# Side-chain replacements in an antibody against a Bacteroidales AAA family ATPase

The starting design is an antibody Fv modeled against an AAA family ATPase from Bacteroidales, possibly a single domain of that protein.

Target: MGFYTKVEYHTNEGRIDLVLQTDQYIYIMEFKLNGTAEEALQQIKEKHYALPFEADSRKLLRIGINFSSKTRNIEKWLAED

Starting design: VH: QVQLVQSGAEVKKPGSSVKVSCKASGGSFSISIISWVRQAPGQGLEWMGWIFPIVGTVNYAQKFQGRVIITADESSNTAYMELNSLKSEDTAVYYCAKNPSLSPDFKDKALSIIFDIWGQGTMVTVSS VL: DIVLTQTPLSLPVSLGDQASISCRSSQSLVDSDGNTPLHWYLQKPGQSPKLLIYKVSNRASGVPDRFSGSGSGTDFTLKISRVEAEDLGVYFCSQSLSFSSVTFGAGTKLELK

Folding the sequences together gives this model.
Amino acid sequence: MGFYTKVEYHTNEGRIDLVLQTDQYIYIMEFKLNGTAEEALQQIKEKHYALPFEADSRKLLRIGINFSSKTRNIEKWLAED
Amino acid sequence: QVQLVQSGAEVKKPGSSVKVSCKASGGSFSISIISWVRQAPGQGLEWMGWIFPIVGTVNYAQKFQGRVIITADESSNTAYMELNSLKSEDTAVYYCAKNPSLSPDFKDKALSIIFDIWGQGTMVTVSS
Amino acid sequence: DIVLTQTPLSLPVSLGDQASISCRSSQSLVDSDGNTPLHWYLQKPGQSPKLLIYKVSNRASGVPDRFSGSGSGTDFTLKISRVEAEDLGVYFCSQSLSFSSVTFGAGTKLELK
């Protein structure tokens, strides 16, 4: 059975929407509603949300997801390492 | 890597419901998009919907809206598809399928619905 | 919904032949970022579908280089340079331009003459 930790993280720069840690990877996720996936990724970079994990040996992936309230669905999903 | 194992074949009467399970092993179930696709005997493929378990977001194909319920249980790494008010034309093999895993080694970081890993299929027969 | 029209519906071949399968979309499949989410699957008899090509021309892991995809906009082609017995089955194109609608072509059965 795999296990995953998903938590809100508070940093000096703000609150990360979701951090998921697995044996191999750290996923930093930001969500927008009626925005853009690019804005979500940019927030992860501008707020230095990866900084708390800089000494971690696992690979890190940044994920920006935009939802549309009109369709109640993912509008766009981007990942960046 | 990831495998998807589905529940066994079912025989149902018209008007009843069926719930098919899809258990994922090896991988990050919560951040995977899990889709359901069906195939009537001798016919093509028909997408039914997907779930993104980590946020609980679902999307249904318009044809199935109101009759299908897709859910997930993160603690057991299992997705479910329930189809209500069954008719004889719902006789089909039902597949679950999953998008490629997100990892730094995956070449294409822009996500699209792609069915990389498929379950073995579950035959649902609707007959009186 | 975006309709995908595959031609031919049945393609009889001899082993060693080149095969070409067409998929035509009712509308452009180019998204706002310039990506084209048009994919190809093979379903061998008695098996689940298997991903062959994603986003027009990218071969999935383990797919032989005799398979190639091409096209743009609304017109797409899957080519097999030399058909082998393991290539027989039904080929489906699929589009996923949005997360809210995924459609498939009707399939092209590749079979021996």
């Amino acid at each position: 059975m795999g296990f995953y930790t998903k938590v809100e993280y508070h940093t000096n720069e703000g609150r990360i929407d979701l951090v998921l840690q697995t044996d191999q990877y750290i996923y930093i996720m930001e969500f927008k509603l009626n925005g853009t996936a690019e804005e979500a990724l940019q927030q992860i970079k501008e707020k230095h949300y990866a900084l708390p994990f800089e000494a971690d040996s696992r690979k890190l992936l940044r994920i920006g997801i935009n939802f549309s309230s009109k369709t109640r669905n993912i509008e766009k999903w981007l990942a960046e390492d | 890597q990831v495998q998807l194992v589905q529940s066994g074949a079912e025989v149902k009467k018209p008007g009843s419901s069926v719930k098919v399970s899809c258990k994922a092993s090896g991988g990050s179930f919560s951040i995977s998009i899990i889709s359901w696709v069906r195939q009537a005997p001798g016919q093509g493929l028909e997408w039914m919907g997907w779930i993104f378990p980590i946020v609980g977001t679902v999307n249904y194909a318009q044809k199935f809206q109101g009759r299908v319920i897709i859910t997930a249980d993160e603690s057991s790494n299992t997705a479910y598809m329930e189809l209500n008010s069954l008719k004889s034309e719902d006789t089909a093999v039902y597949y679950c399928a999953k998008n490629p895993s997100l990892s730094p080694d995956f070449k294409d970081k822009a996500l699209s619905i792609i069915f990389d890993i498929w379950g073995q299929g579950t035959m649902v027969t609707v007959s009186s | 919904d975006i309709v995908l029209t595959q031609t031919p519906l049945s393609l009889p071949v001899s082993l060693g032949d080149q095969a070409s399968i067409s998929c035509r979309s009712s509308q452009s499949l180019v998204d706002s970022d310039g990506n084209t989410p048009l994919h190809w699957y093979l379903q061998k008899p008695g098996q689940s579908p298997k991903l062959l090509i994603y986003k027009v021309s990218n071969r999935a892991s383990g797919v032989p280089d005799r398979f190639s995809g091409s096209g743009s906009g609304t017109d797409f082609t899957l080519k097999i340079s030399r058909v082998e017995a393991e290539d027989l089955g039904v080929y489906f194109c699929s589009q996923s331009l949005s997360f809210s609608s995924v459609t498939f072509g009707a399939g092209t059965k590749l079979e021996l003459k």

All structures here are computed, and the effects on binding are estimates that no experiment has tested. Numbering is sequential along each chain and follows no antibody scheme.

The heavy chain supplies most of the interface. Its CDR-H1 and CDR-H2 loops cover hydrophobic strand residues of the target, including Leu18, Leu20, Phe31, Ile74 and Trp77, while CDR-H3 makes backbone hydrogen bonds with target Tyr27, Trp77 and Ala79. Light Phe99 lies along target residues Ile74 to Lys76, and light Asp33 forms a salt bridge with that lysine. Each step modifies the best design so far, called the incumbent, and is compared with it.

1. Heavy S28N/W50L/S101I changes a serine touching target Tyr4, a tryptophan against target Asn73 and Ile74, and a CDR-H3 serine with no steady partner. Predicted binding is reduced, and the starting design stays. The variant cannot be placed reliably on the target, so no contacts explain the loss.

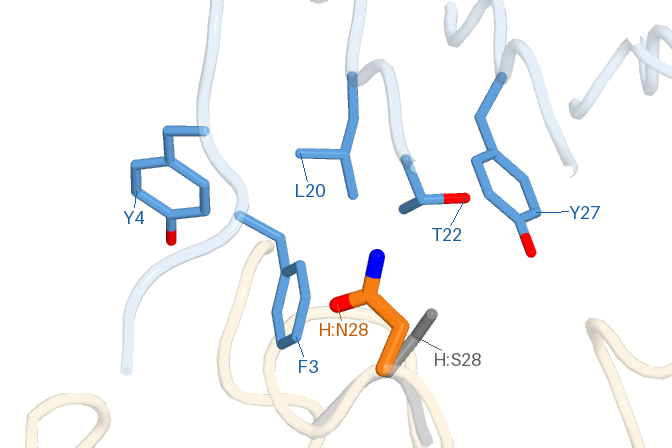
Heavy S28N is shown near target Tyr4, Leu20 and Tyr27, with the old side chain gray, the new one orange and target residues blue. Here and below, any dashes link polar atoms that lie close in one sampled model; the discussion ignores those that don't recur across predictions.

2. Heavy P104Y/K109H comes with light S100G. The proline rests on target Tyr25 and Lys59, the lysine pairs with target Ala79 and Asp81, and the serine grazes target Asn73. The predicted effect is negative, and the set is dropped. No dependable pose emerges, although losing proline's rigidity or lysine's salt bridge could plausibly contribute.

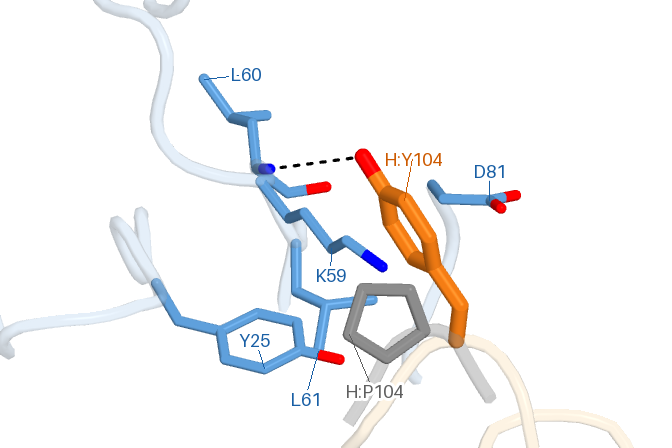
Heavy P104Y is shown with target Tyr25, Lys59 and Asp81.

3. Heavy S28A/L102I comes with light S100Y. The heavy serine touches target Tyr4, the leucine meets target Ile63 and Trp77, and the light serine brushes target Asn73. Predicted binding is essentially unchanged, so the incumbent stays. Heavy Ala28 keeps its partner, heavy Ile102 retains the backbone bond to target Tyr27 and shifts its packing there, and light Tyr100 reaches target Thr71. Gains and losses may cancel.

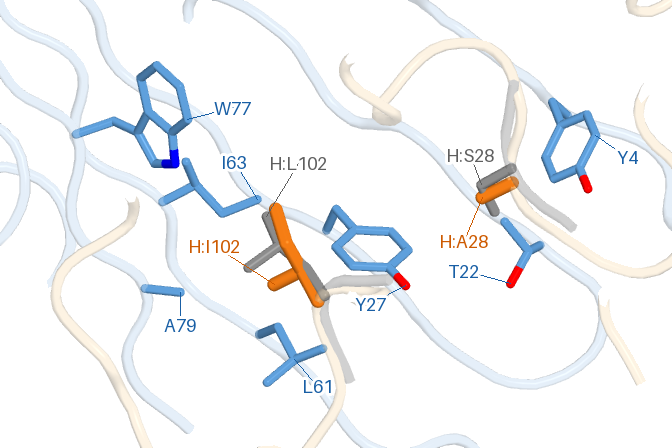
Heavy S28A/L102I is shown with target Tyr4, Tyr27, Ile63 and Trp77.

4. Heavy I31F and light F99M/S100G alter an isoleucine on target Leu20 and Tyr27 and the CDR-L3 pair beside target Asn73 to Lys76. The variant comes out behind in the prediction and is discarded. Its placement is uncertain; a ring may crowd the isoleucine's site, but the light replacements could equally be responsible.

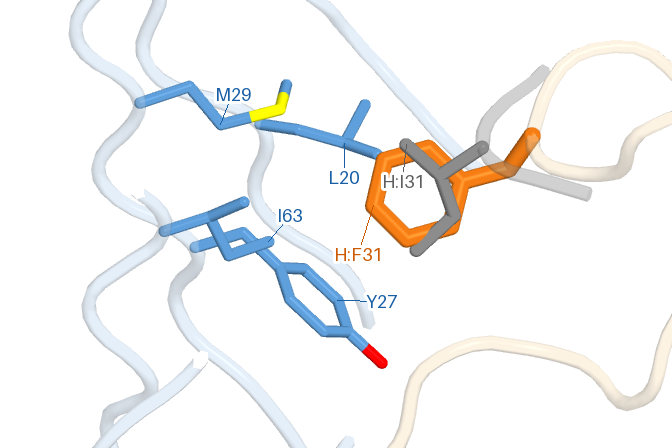
Heavy I31F is shown among target Leu20, Tyr27, Met29 and Ile63.

5. Heavy P104V/L111N and light F99V replace the proline on target Tyr25 and Lys59, a leucine paired backbone to backbone with target Trp77, and the ring along target Ile74 to Lys76. Predicted binding is improved, making this the incumbent. Heavy Val104 touches target Lys59 and Asp81, while light Val99 only grazes target Ile74. Heavy Asn111 keeps the pairing, meets target Lys76 and adds a hydrogen bond to the target Trp77 backbone. An amide suits exposed strand backbone, though this step cannot apportion the credit.

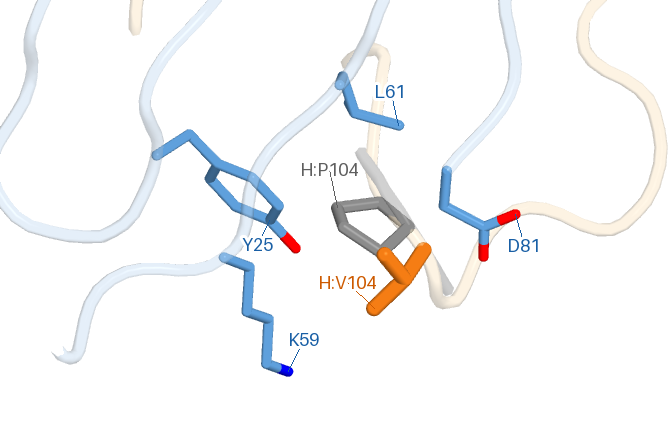
Heavy P104V is shown beside target Tyr25, Lys59 and Asp81.

6. Heavy I54V/K109E/N111L changes an isoleucine on target Lys6, Leu18, Leu20 and Met29, a lysine on target Leu61 and Ala79, and the asparagine bonded to target Trp77. The predicted effect is strongly negative, and the incumbent stands. Without a trustworthy pose, the possible causes include reduced hydrophobic coverage, loss of the amide and repulsion from target Asp81.

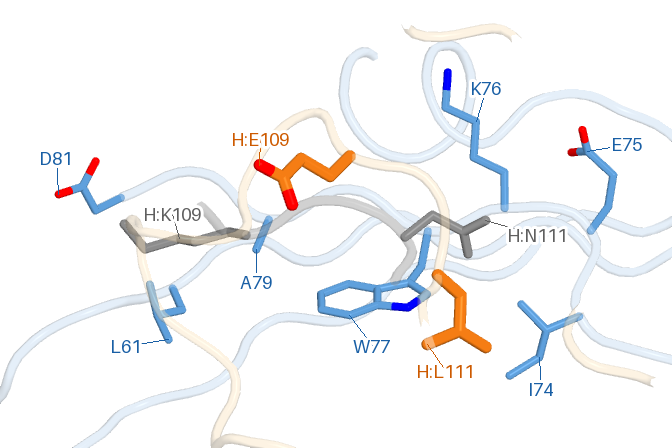
Heavy K109E/N111L is shown with target Lys76, Trp77, Ala79 and Asp81.

7. Heavy V104P/K109Q/N111L replaces the valine on target Lys59 and Asp81, along with the same lysine and asparagine, which bond to target Ala79 and Trp77. This is expected to reduce affinity greatly and is not kept. Again the complex is unresolved. Glutamine is neutral, so an added negative charge cannot explain both this loss and the last; both variants remove the lysine and the asparagine.

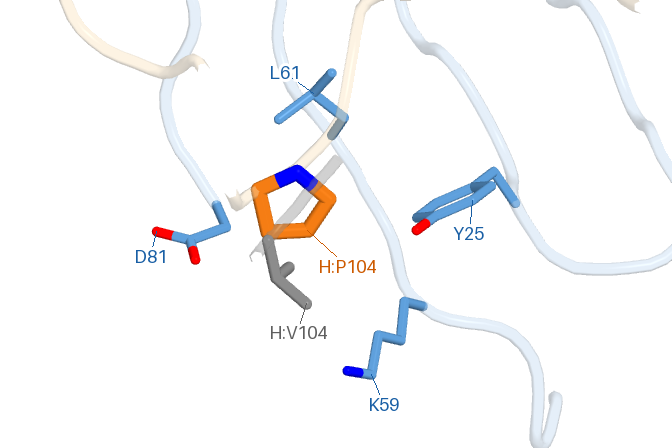
Heavy V104P is shown near target Tyr25, Lys59 and Asp81.

8. Heavy I33R/S103E/D105W changes an isoleucine on target Trp77, a serine on target Tyr25 and an aspartate salt-bridged to target Lys59. The variant comes out far behind in the prediction and is dropped. It has no reliable pose, but putting charge into a hydrophobic contact and removing a salt bridge are both plausible costs.

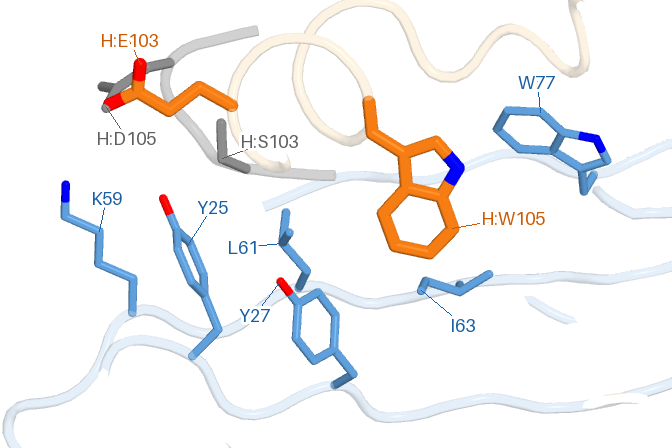
Heavy S103E/D105W, laid onto the earlier design's pose, is shown with target Tyr25, Tyr27 and Lys59.

9. Heavy V104P alone replaces the valine touching target Lys59 and Asp81. The predicted effect is positive, and the new incumbent differs from the start only by heavy L111N and light F99V. Proline keeps both contacts and regains target Tyr25, perhaps while stiffening the loop. The loss in step 7 therefore probably arises from its other replacements.

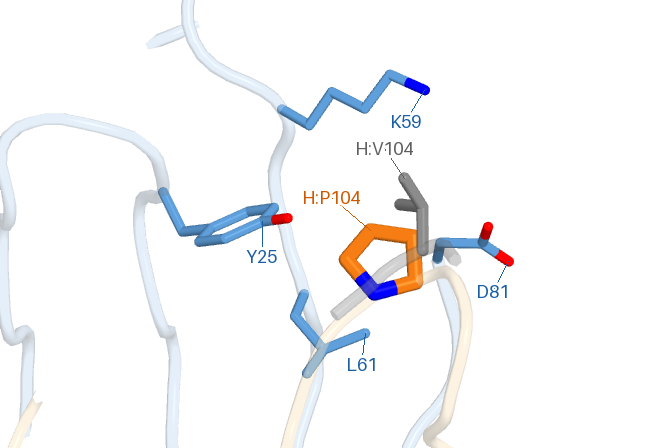
Heavy V104P is shown with target Tyr25, Lys59, Leu61 and Asp81.

10. Light V99F restores the original ring where valine now touches target Trp77. This is predicted to impair binding severely, so valine stays. No credible placement is found, but the single change suggests that a compact side chain fits better here, at least alongside heavy Asn111.

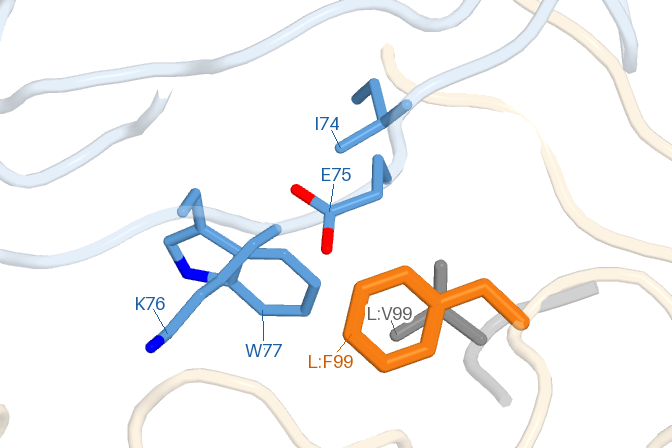
Light V99F is shown beside target Ile74, Glu75, Lys76 and Trp77.

11. Heavy I31T/K107D/N111H changes an isoleucine on target Tyr27 and Met29, a lysine salt-bridged to target Asp81 and touching its neighbors, and the asparagine against target Trp77. Predicted binding is sharply reduced, and the incumbent remains. Heavy Thr31 keeps only target Tyr27, heavy Asp107 has no steady partner, and heavy His111 still meets target Trp77. Charge reversal beside the target's acidic end is a likely cause, though it is not isolated.

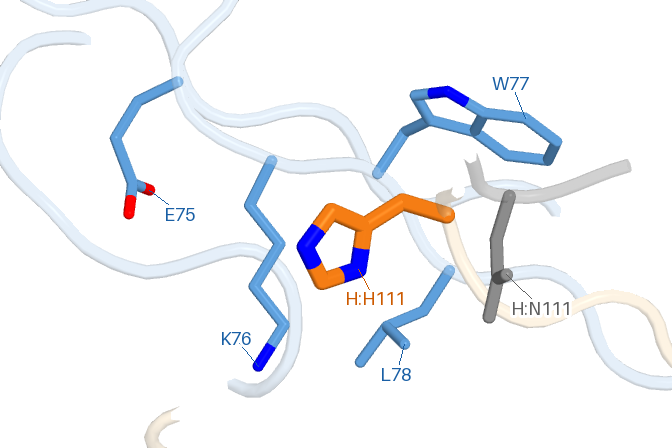
Heavy N111H is shown with target Lys76, Trp77 and Leu78.

12. Heavy V55N replaces a CDR-H2 valine lying against target Phe31 and Ile74. The predicted effect is strongly negative, so valine is retained. Asparagine only skims target Phe31 and Phe67, and backbone bonds to target Asn73 and Tyr27 disappear despite some new packing elsewhere. This hydrophobic patch probably offers an amide little in return for shedding its water.

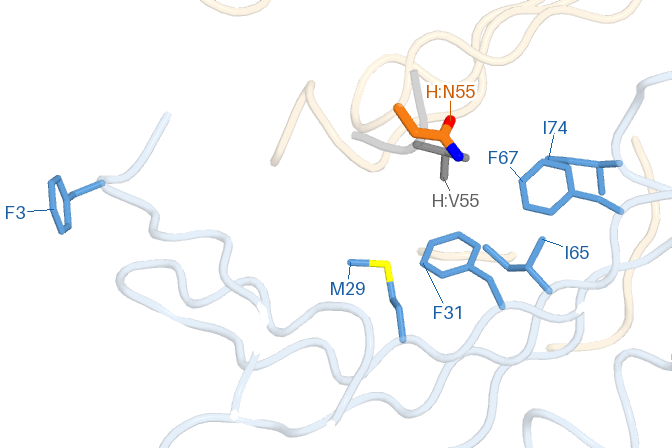
Heavy V55N is shown among target Phe31, Phe67 and Ile74.

13. Heavy I31V trims one carbon from the side chain on target Tyr27 and Met29. Predicted binding is about the same, and isoleucine stays. Valine keeps only target Tyr27, and heavy Ile54 loses target Leu18, suggesting that this region tolerates slightly less packing.

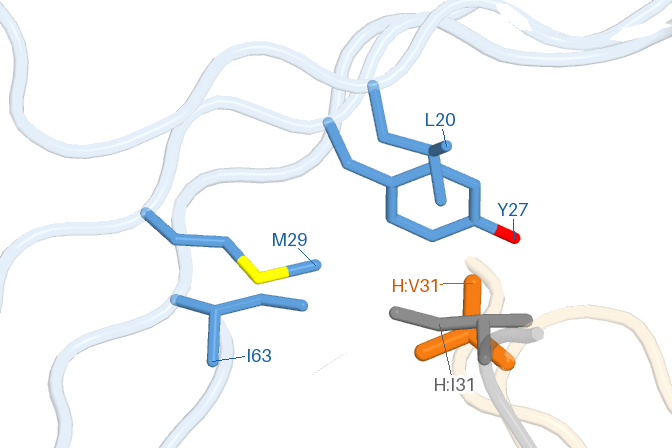
Heavy I31V is shown with target Leu20, Tyr27 and Met29.

14. Heavy S112G removes a CDR-H3 side chain at a position that scarcely reaches target Trp77. The variant comes out about level in the prediction and is not adopted. Glycine is similarly peripheral, and other contacts are traded, so the serine hydroxyl appears to contribute little.

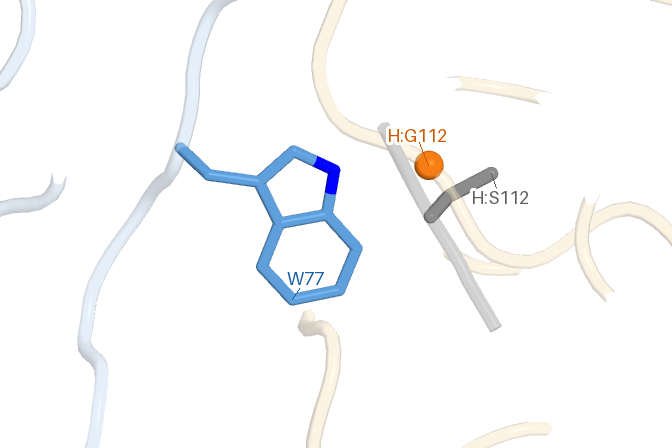
Heavy S112G is shown beside target Trp77.

15. Heavy S101I enlarges a serine with no steady target contact. It is expected to reduce affinity, and serine stays. Isoleucine reaches target Trp77, but other heavy residues lose contact with target Asn73, Tyr25 and Asp81. The added bulk may shift the interface enough to outweigh the new packing, and may also contribute to the loss in step 1.

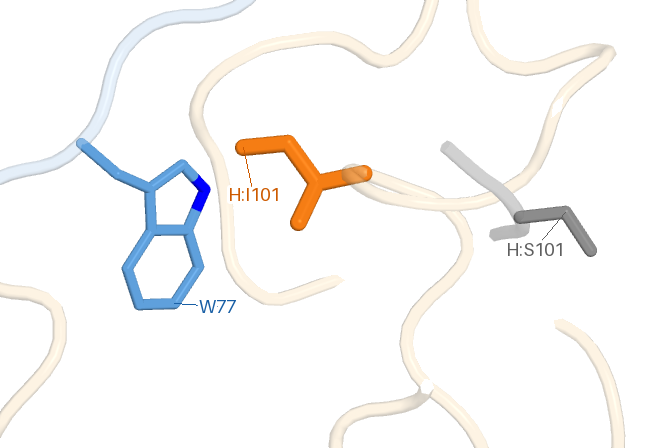
Heavy S101I is shown near target Trp77, with the old binder laid onto the new pose.

16. Heavy W50L/L102F/I113P changes a tryptophan on target Ile74, a leucine whose backbone bonds to target Tyr27, and an isoleucine on target Trp77. The combination is predicted to improve binding and becomes the incumbent. Heavy Phe102 keeps the backbone bond and spans target Tyr27, Ile63, Trp77 and Ala79. Heavy Leu50 and Pro113 both touch target Trp77, and heavy Asn59 gains a hydrogen bond to the target Ile74 backbone. The ring plausibly covers this hydrophobic surface more fully, but none of the three replacements is tested alone.

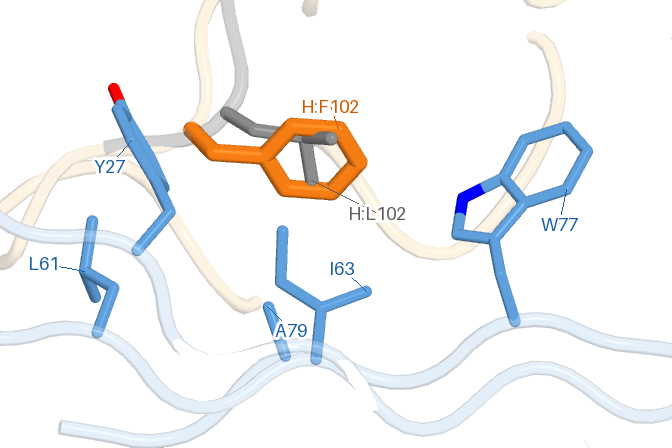
Heavy L102F is shown among target Tyr27, Ile63, Trp77 and Ala79.

The best design overall is that of step 16, carrying heavy W50L/L102F/N111-containing CDR changes, namely heavy W50L/L102F/L111N/I113P, together with light F99V. It comes out far ahead of the start in the prediction, and its interface is modeled with confidence.

Final design: VH: QVQLVQSGAEVKKPGSSVKVSCKASGGSFSISIISWVRQAPGQGLEWMGLIFPIVGTVNYAQKFQGRVIITADESSNTAYMELNSLKSEDTAVYYCAKNPSFSPDFKDKANSPIFDIWGQGTMVTVSS VL: DIVLTQTPLSLPVSLGDQASISCRSSQSLVDSDGNTPLHWYLQKPGQSPKLLIYKVSNRASGVPDRFSGSGSGTDFTLKISRVEAEDLGVYFCSQSLSVSSVTFGAGTKLELK

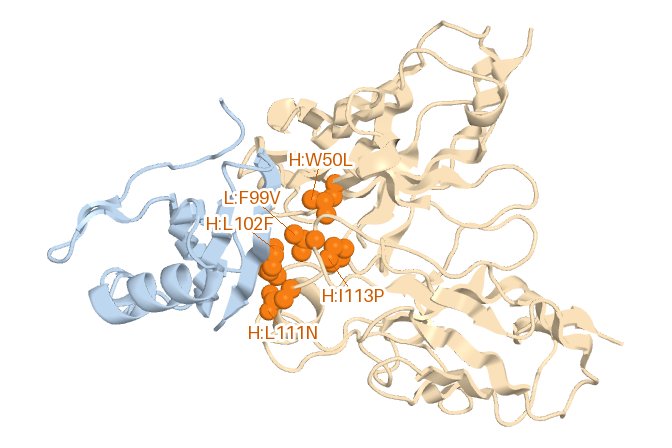
The final complex is shown with the target pale blue, the binder pale orange and side chains that differ from the start as orange spheres.

The predictions favor a binder that covers the target's strands with well-fitted hydrophobic side chains. Heavy Ile31, Phe52, Ile54 and Val55 cover the patch around target Leu20, Met29, Phe31 and Ile65, with valine tolerated at heavy 31. Heavy Ile33, Leu50, Phe102 and Pro113 surround target Trp77, although the last three are supported only as a set. Single replacements give the clearest preferences: valine over asparagine at heavy 55, serine over isoleucine at heavy 101, proline over valine at heavy 104, and valine over phenylalanine at light 99.

Around this core, the favored design offers polar partners: the amides of heavy Asn59 and Asn111 for the backbone of target Ile74 and Ala79, heavy Lys107 for target Asp81, and light Asp33 for target Lys76. The predictions argue against polar groups in the hydrophobic patch and extra bulk at heavy 101 or light 99. Less certainly, since these changes occur only in combinations, they also discourage replacing heavy Lys107, Lys109 or Asn111, or bringing negative charge near the target's acidic end.